# A nanobody against the sulfur carrier protein ThiS

ThiS is a small bacterial protein that carries sulfur for thiamine biosynthesis.

Target sequence: MARLSLTINGEAHSLELETPHVESLLVALDIPSQKGVAVAVDDRVVPRSQWASTPISNGQHIEIIRATQGG

Starting nanobody (VHH) sequence: EVQLQASGGGFVQPGGSLRLSCAASGYITEFLRIGWFRQAPGKEREFVSAISTLGGGGTYYADSVKGRFTISRDNSKNTVYLQMNSLRAEDTATYYCAPARLRGGEVTPLEGDYWGQGTQVTVSS

This is the structural model for those sequences.
């Protein structure tokens, strides 16, 4: 278990995660692993195929975006 | 490492228009945001505009350019555009594009070697 202090969508969070990776974060936030969800860590987009292998660390900025219809 | 190359600068009279292009050597969707920054001789680089590379994201403008500049993107061409209208002498600068970050309401360039040579915009009578 790791306690992480993160900024998620511009708001501060403190979370305990079994594994400090993007996938574990999404599970802890109850965000379904479905089409139309995008994640960025420190302004780099993390493809869904890399969520389980992408580490996260204290102080990082996470953006979780639901894709919407294009204009 | 993705590189971002700005182009489309030139000489224009006050009130004129130019359209800048920022072409990526890879996918612009690797980054959450791409921004335009400018630097006049002897001055600090300053933020101009930024756009999210993903749907559902937003656009961002410095107060000095709101209403005159429009940022857009074409992900299929890995290119971001800056349409500059109603140009003024104070818009004279070298314009660069880079990945951008938003922190506390401020947009700054992401750290790293993403910059190209920039493109010169000169607004003069």
């Amino acid at each position: 278990m790791a306690r992480l202090s993160l900024t998620i969508n511009g708001e501060a969070h403190s979370l305990e995660l079994e594994t400090p990776h993007v996938e574990s974060l999404l599970v802890a936030l109850d965000i379904p692993s479905q089409k139309g969800v995008a994640v960025a860590v420190d302004d780099r987009v993390v493809p869904r195929s890399q969520w389980a292998s992408t580490p996260i660390s204290n102080g990082q900025h996470i953006e979780i975006i639901r894709a919407t219809q294009g204009g | 490492e993705v590189q971002l190359q700005a182009s489309g600068g030139g000489f224009v009279q006050p009130g004129g228009s130019l359209r800048l292009s920022c072409a990526a050597s890879g996918y612009i969707t690797e980054f959450l945001r791409i921004g335009w920054f400018r630097q006049a001789p002897g001055k600090e680089r300053e933020f101009v505009s930024a756009i999210s590379t993903l749907g559902g994201g937003g656009t961002y403008y410095a107060d000095s350019v709101k209403g005159r500049f429009t940022i857009s993107r074409d992900n299929s061409k890995n290119t971001v555009y800056l349409q500059m209208n109603s140009l003024r002498a104070e818009d004279t600068a070298t314009y660069y594009c880079a990945p951008a970050r938003l922190r506390g309401g401020e947009v700054t360039p992401l750290e790293g070697d993403y910059w190209g040579q920039g493109t010169q915009v000169t607004v003069s009578s």

The site comprised the target's strand residues Ala38, Ala40, Glu63 and Ile65 and loop residues Asp42, Asp43, Arg44, Val45 and His61. Numbering runs sequentially along each chain, without an antibody scheme. All structures and binding changes were computed, and none was checked by experiment. Each mutant was made from the best design so far, the current lead, and compared with it.

## L54I

L54I, in the binder's CDR2, was predicted to improve binding. Leu54 had only grazed the target's Ala38, Val45 and Ile65, whereas isoleucine packed against Ala38, Val45 and Ala67. The binder's Leu32 also reached target Ile65. Branching nearer the backbone probably suited this nonpolar patch, and the mutant became the current lead.

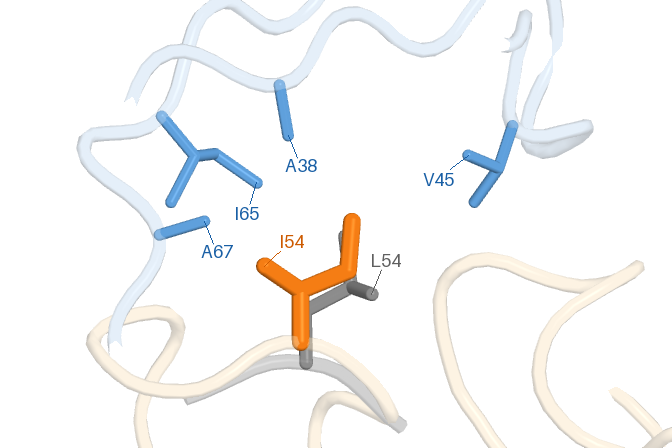
L54I, with the old side chain in gray, the new in orange and target Ala38, Val45, Ile65 and Ala67 in blue. Here and below, any dashes link polar atoms that lie close in one sampled model; only those that persist from model to model count as bonds in the text.

## I54Q and R101N

Modelling placed I54Q with R101N below the current lead. Gln54 still lay against the target's Ala38 and Val45, exchanging Ala67 for Ile65, while CDR3 position 101 only brushed target Asp43 before and after. A polar amide on a nonpolar patch may have been costly, as may the lost positive charge.

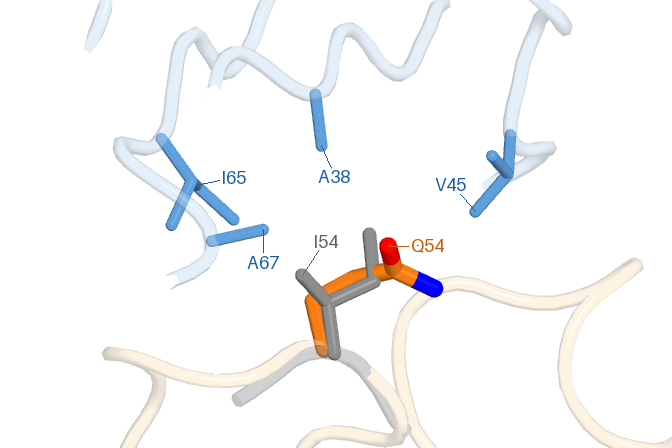
I54Q beside target Ala38, Val45, Ile65 and Ala67.

## F31S

F31S sharply reduced predicted binding. Phe31, in CDR1, had rested against the target's Arg44, and with serine the complex could not be modelled reliably. Aromatic rings pair well with arginine's flat, charged end, a surface serine cannot supply.

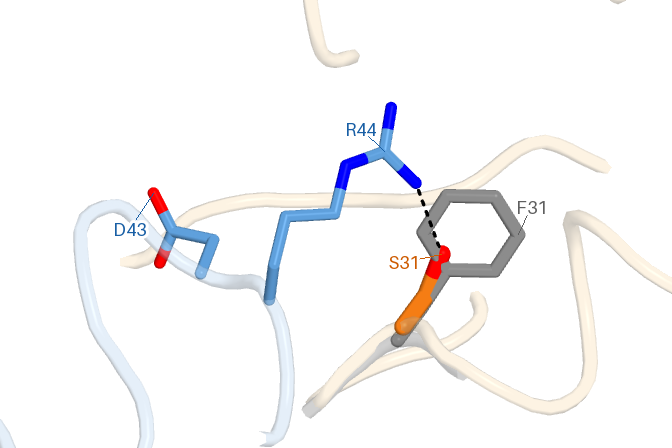
F31S near target Asp43 and Arg44.

## F31Y

With F31Y, expected binding moved neither up nor down appreciably. Tyrosine preserved the packing against target Arg44 and added a hydrogen bond to it. The ring therefore seemed to be what mattered, and the current lead kept Phe31.

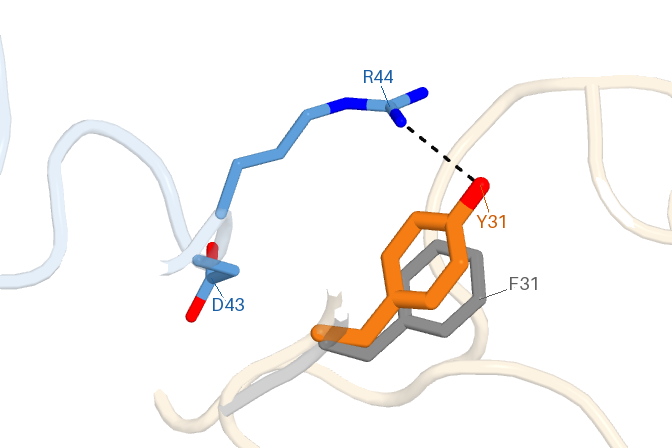
F31Y near target Asp43 and Arg44.

## G55L

For G55L, the prediction was poorer binding. The backbone of Gly55, in CDR2, had hydrogen-bonded to that of target Thr68; leucine lost this bond and merely skimmed target Ile65. The binder's Leu32 and Ile54 also parted from target Ile65 and Ala67, respectively. The loop may have needed glycine's conformational freedom.

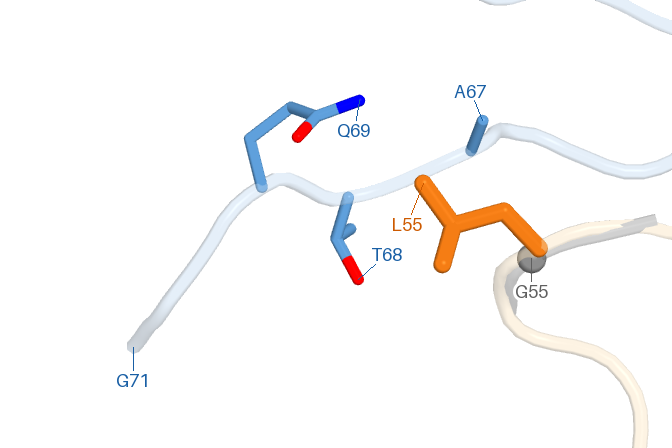
G55L near target Ala67, Thr68, Gln69 and Gly71.

## T29F, E30S and I54L

The combination of T29F, E30S and I54L was computed to lie far below the current lead. In CDR1, position 29 stayed marginal to target Val45, while Ser30 kept the backbone bond to Val45 but lost glutamate's salt bridge with target Arg44. Restoring Leu54 undid the earlier favorable edit, and the binder's Leu32 left target Ile65. No single edit could be blamed.

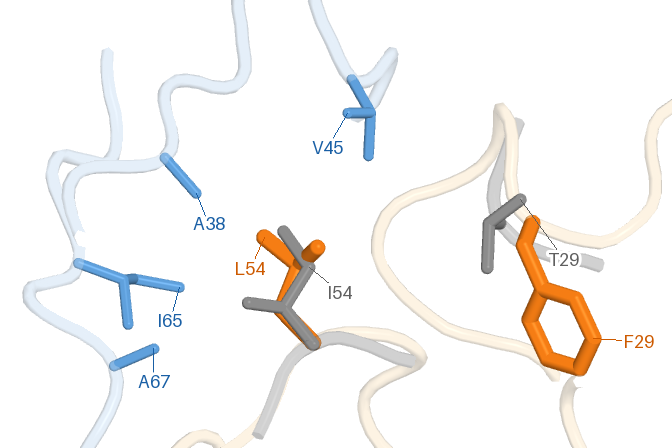
I54L and T29F, with target Ala38, Val45, Ile65 and Ala67.

## R33E

R33E cut predicted binding severely. Arg33, in CDR1, had formed salt bridges with the target's Asp43 and Glu63, and the mutant had no dependable docked structure. Glutamate presumably turned attraction to these carboxylates into repulsion.

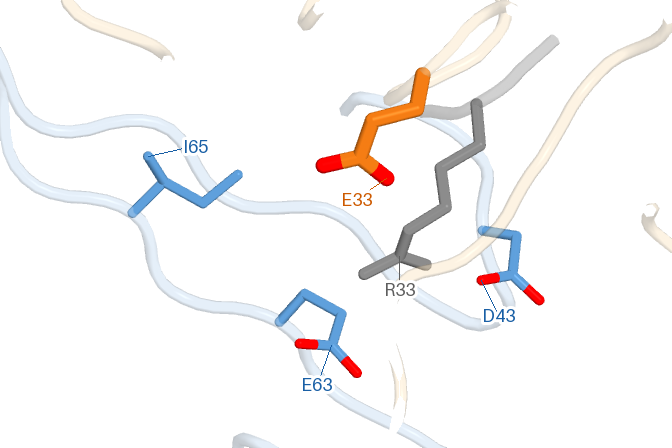
R33E near target Asp43, Glu63 and Ile65.

## T29N and E30T

With T29N and E30T, expected binding moved upward, and both edits entered the current lead. Asn29, like threonine, hardly met target Val45. Thr30 retained the backbone bond to Val45 but gave up the salt bridge with target Arg44, which was evidently dispensable. The contacts did not explain the gain.

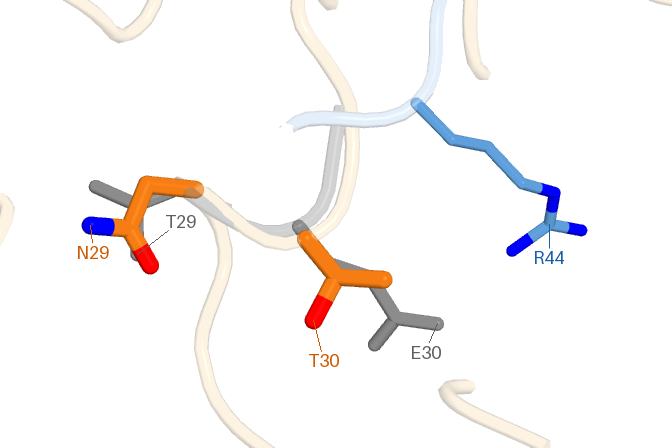
E30T and T29N, with target Arg44.

## G56N, R103Q and L110I

For G56N, R103Q and L110I together, the prediction was much poorer binding. Asn56, in CDR2, lost glycine's backbone hydrogen bond to target Thr68. In CDR3, Gln103 surrendered arginine's salt bridge with target Asp43 and its hydrogen bond and packing with His61, while Ile110 still lay against Asp43. The binder's Arg101 formed a new salt bridge with Asp43, apparently without compensating. Losing Arg103 was a plausible but unisolated cause.

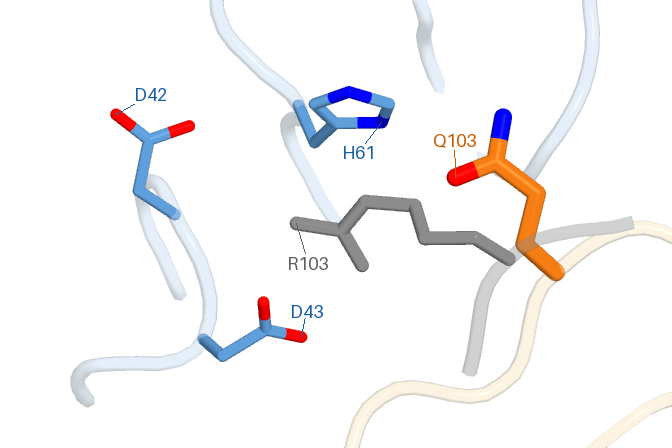
R103Q near target Asp42, Asp43 and His61.

## S52L, I54V and T108G

Modelling put S52L, I54V and T108G above the current lead, which this mutant replaced. In CDR2, Ser52 had made no lasting contact, but leucine packed against target Ile65. Val54 released Ile65, which isoleucine had by then reached, and held target Ala38 and Val45. CDR3 position 108 stayed clear of the target, and the binder's Arg103 lost its hydrogen bond to target His61. Positions 52 and 54 may have shared the nonpolar patch more effectively, though the edits were not separated.

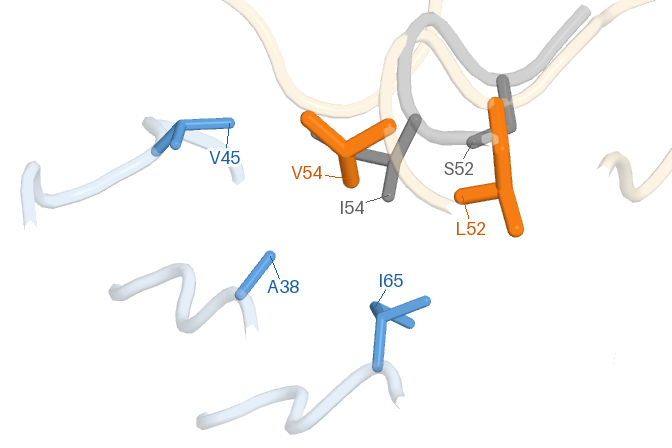
I54V and S52L beside target Ala38, Val45 and Ile65.

## L32Y

L32Y greatly reduced predicted binding. Leu32, in CDR1, had nestled against the target's Ala40, Asp43, Val45 and Glu63, its backbone bonded to that of Asp43. Tyrosine kept all this and reached target Ile65, but the binder's Val54 lost target Val45. The larger ring may have crowded the interface.

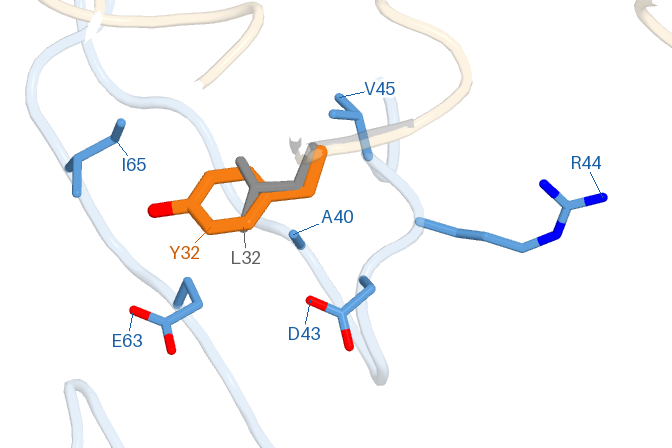
L32Y among target Ala40, Asp43, Arg44, Val45, Glu63 and Ile65.

## L110V

Expected binding showed no clear direction with L110V. Valine packed against target Asp43 as leucine had, although the binder's Arg33 lost its salt bridge to that residue. The position seemed to tolerate a smaller aliphatic group, and Leu110 was retained.

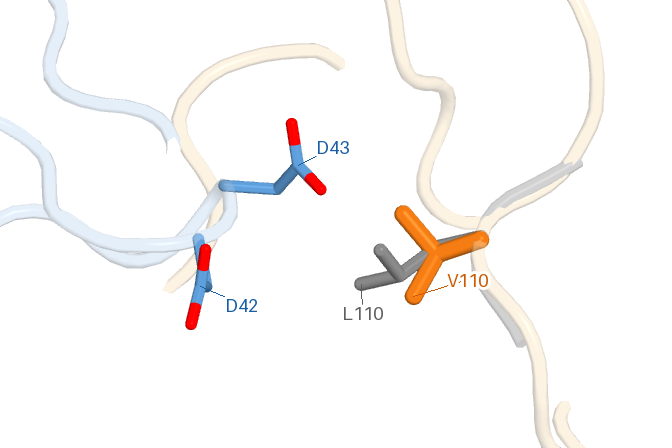
L110V near target Asp42 and Asp43.

## G56Q

The prediction for G56Q was essentially unaffected binding. Gly56 by now had no persistent target contact, and glutamine only brushed target Thr68 and Gly71. Such peripheral contacts apparently added little, and glycine stayed.

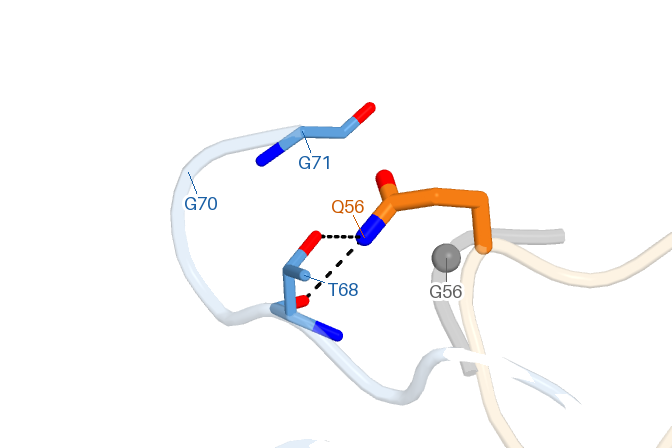
G56Q near target Thr68, Gly70 and Gly71.

## G56L, G57T and R103W

G56L, G57T and R103W together were computed to fall below the current lead. Leu56 skimmed the target from Arg66 to Gln69, and neighboring position 57 remained out of contact. Trp103 lost arginine's salt bridge with target Asp43 and packing against His61, a likely contributor to the decline.

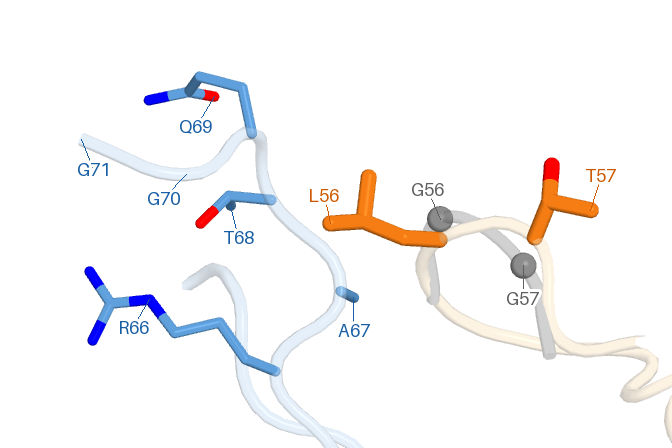
G56L and G57T beside the target stretch from Arg66 to Gly71.

## L32I and R103Y

L32I with R103Y lowered predicted binding steeply. Ile32 kept leucine's contacts and added target Ile65, but Tyr103 made no stable contact, and the binder's Arg33 lost its salt bridge with target Asp43. The binder's Arg101 engaged target Asp43 and His61 instead, without rescuing the mutant. Either edit, or both, could have been responsible.

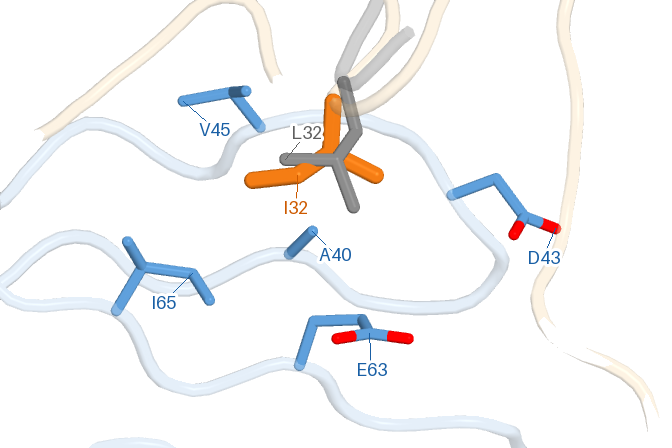
L32I among target Ala40, Asp43, Val45, Glu63 and Ile65.

## R33P, V54F and G56N

With R33P, V54F and G56N, expected binding moved sharply downward, and no trustworthy complex emerged. Proline removed the charge that had paired with target Asp43 and Glu63, while phenylalanine added bulk where valine had met target Ala38 and Val45. Position 56 had been out of contact. The result echoed R33E, though these edits were not isolated.

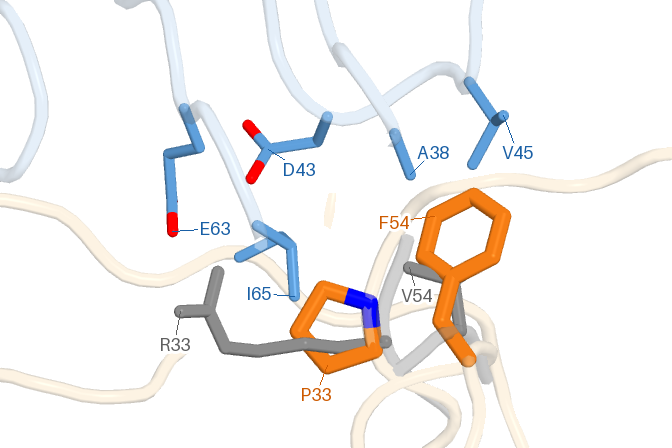
V54F and R33P, with the mutant overlaid on the earlier design's pose, beside target Ala38, Asp43, Val45, Glu63 and Ile65.

## The resulting design

The best design carried T29N, E30T, S52L, L54V and T108G. It was predicted to bind far better than the starting nanobody, through a confidently modelled interface.

Final sequence: EVQLQASGGGFVQPGGSLRLSCAASGYINTFLRIGWFRQAPGKEREFVSAILTVGGGGTYYADSVKGRFTISRDNSKNTVYLQMNSLRAEDTATYYCAPARLRGGEVGPLEGDYWGQGTQVTVSS

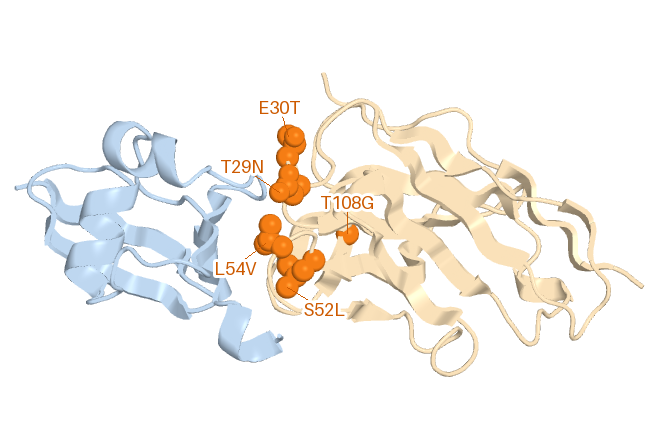
The final complex, with the target in pale blue, the binder in pale orange and side chains that differ from the start as orange spheres.

## What ThiS asks of a binder

The predictions favored a CDR1 anchored by backbone bonds from positions 30 and 32 to target Val45 and Asp43, with an aromatic ring at 31 against target Arg44 and leucine at 32. They favored arginine at binder position 33, facing target Asp43 and Glu63, and probably at 103, facing Asp43 and His61, although 103 was never changed alone. The target's nonpolar Ala38, Val45 and Ile65 were best served by binder Leu52 with a compact, branched residue at 54. Leucine or valine sufficed at binder position 110, and the binder's unedited Tyr114 hydrogen-bonded to target Arg44.

The predictions disfavored losing the binder's ring at 31, reversing the charge at 33, and adding bulk at 32 or 55. Extra contacts alone did not ensure better predicted binding.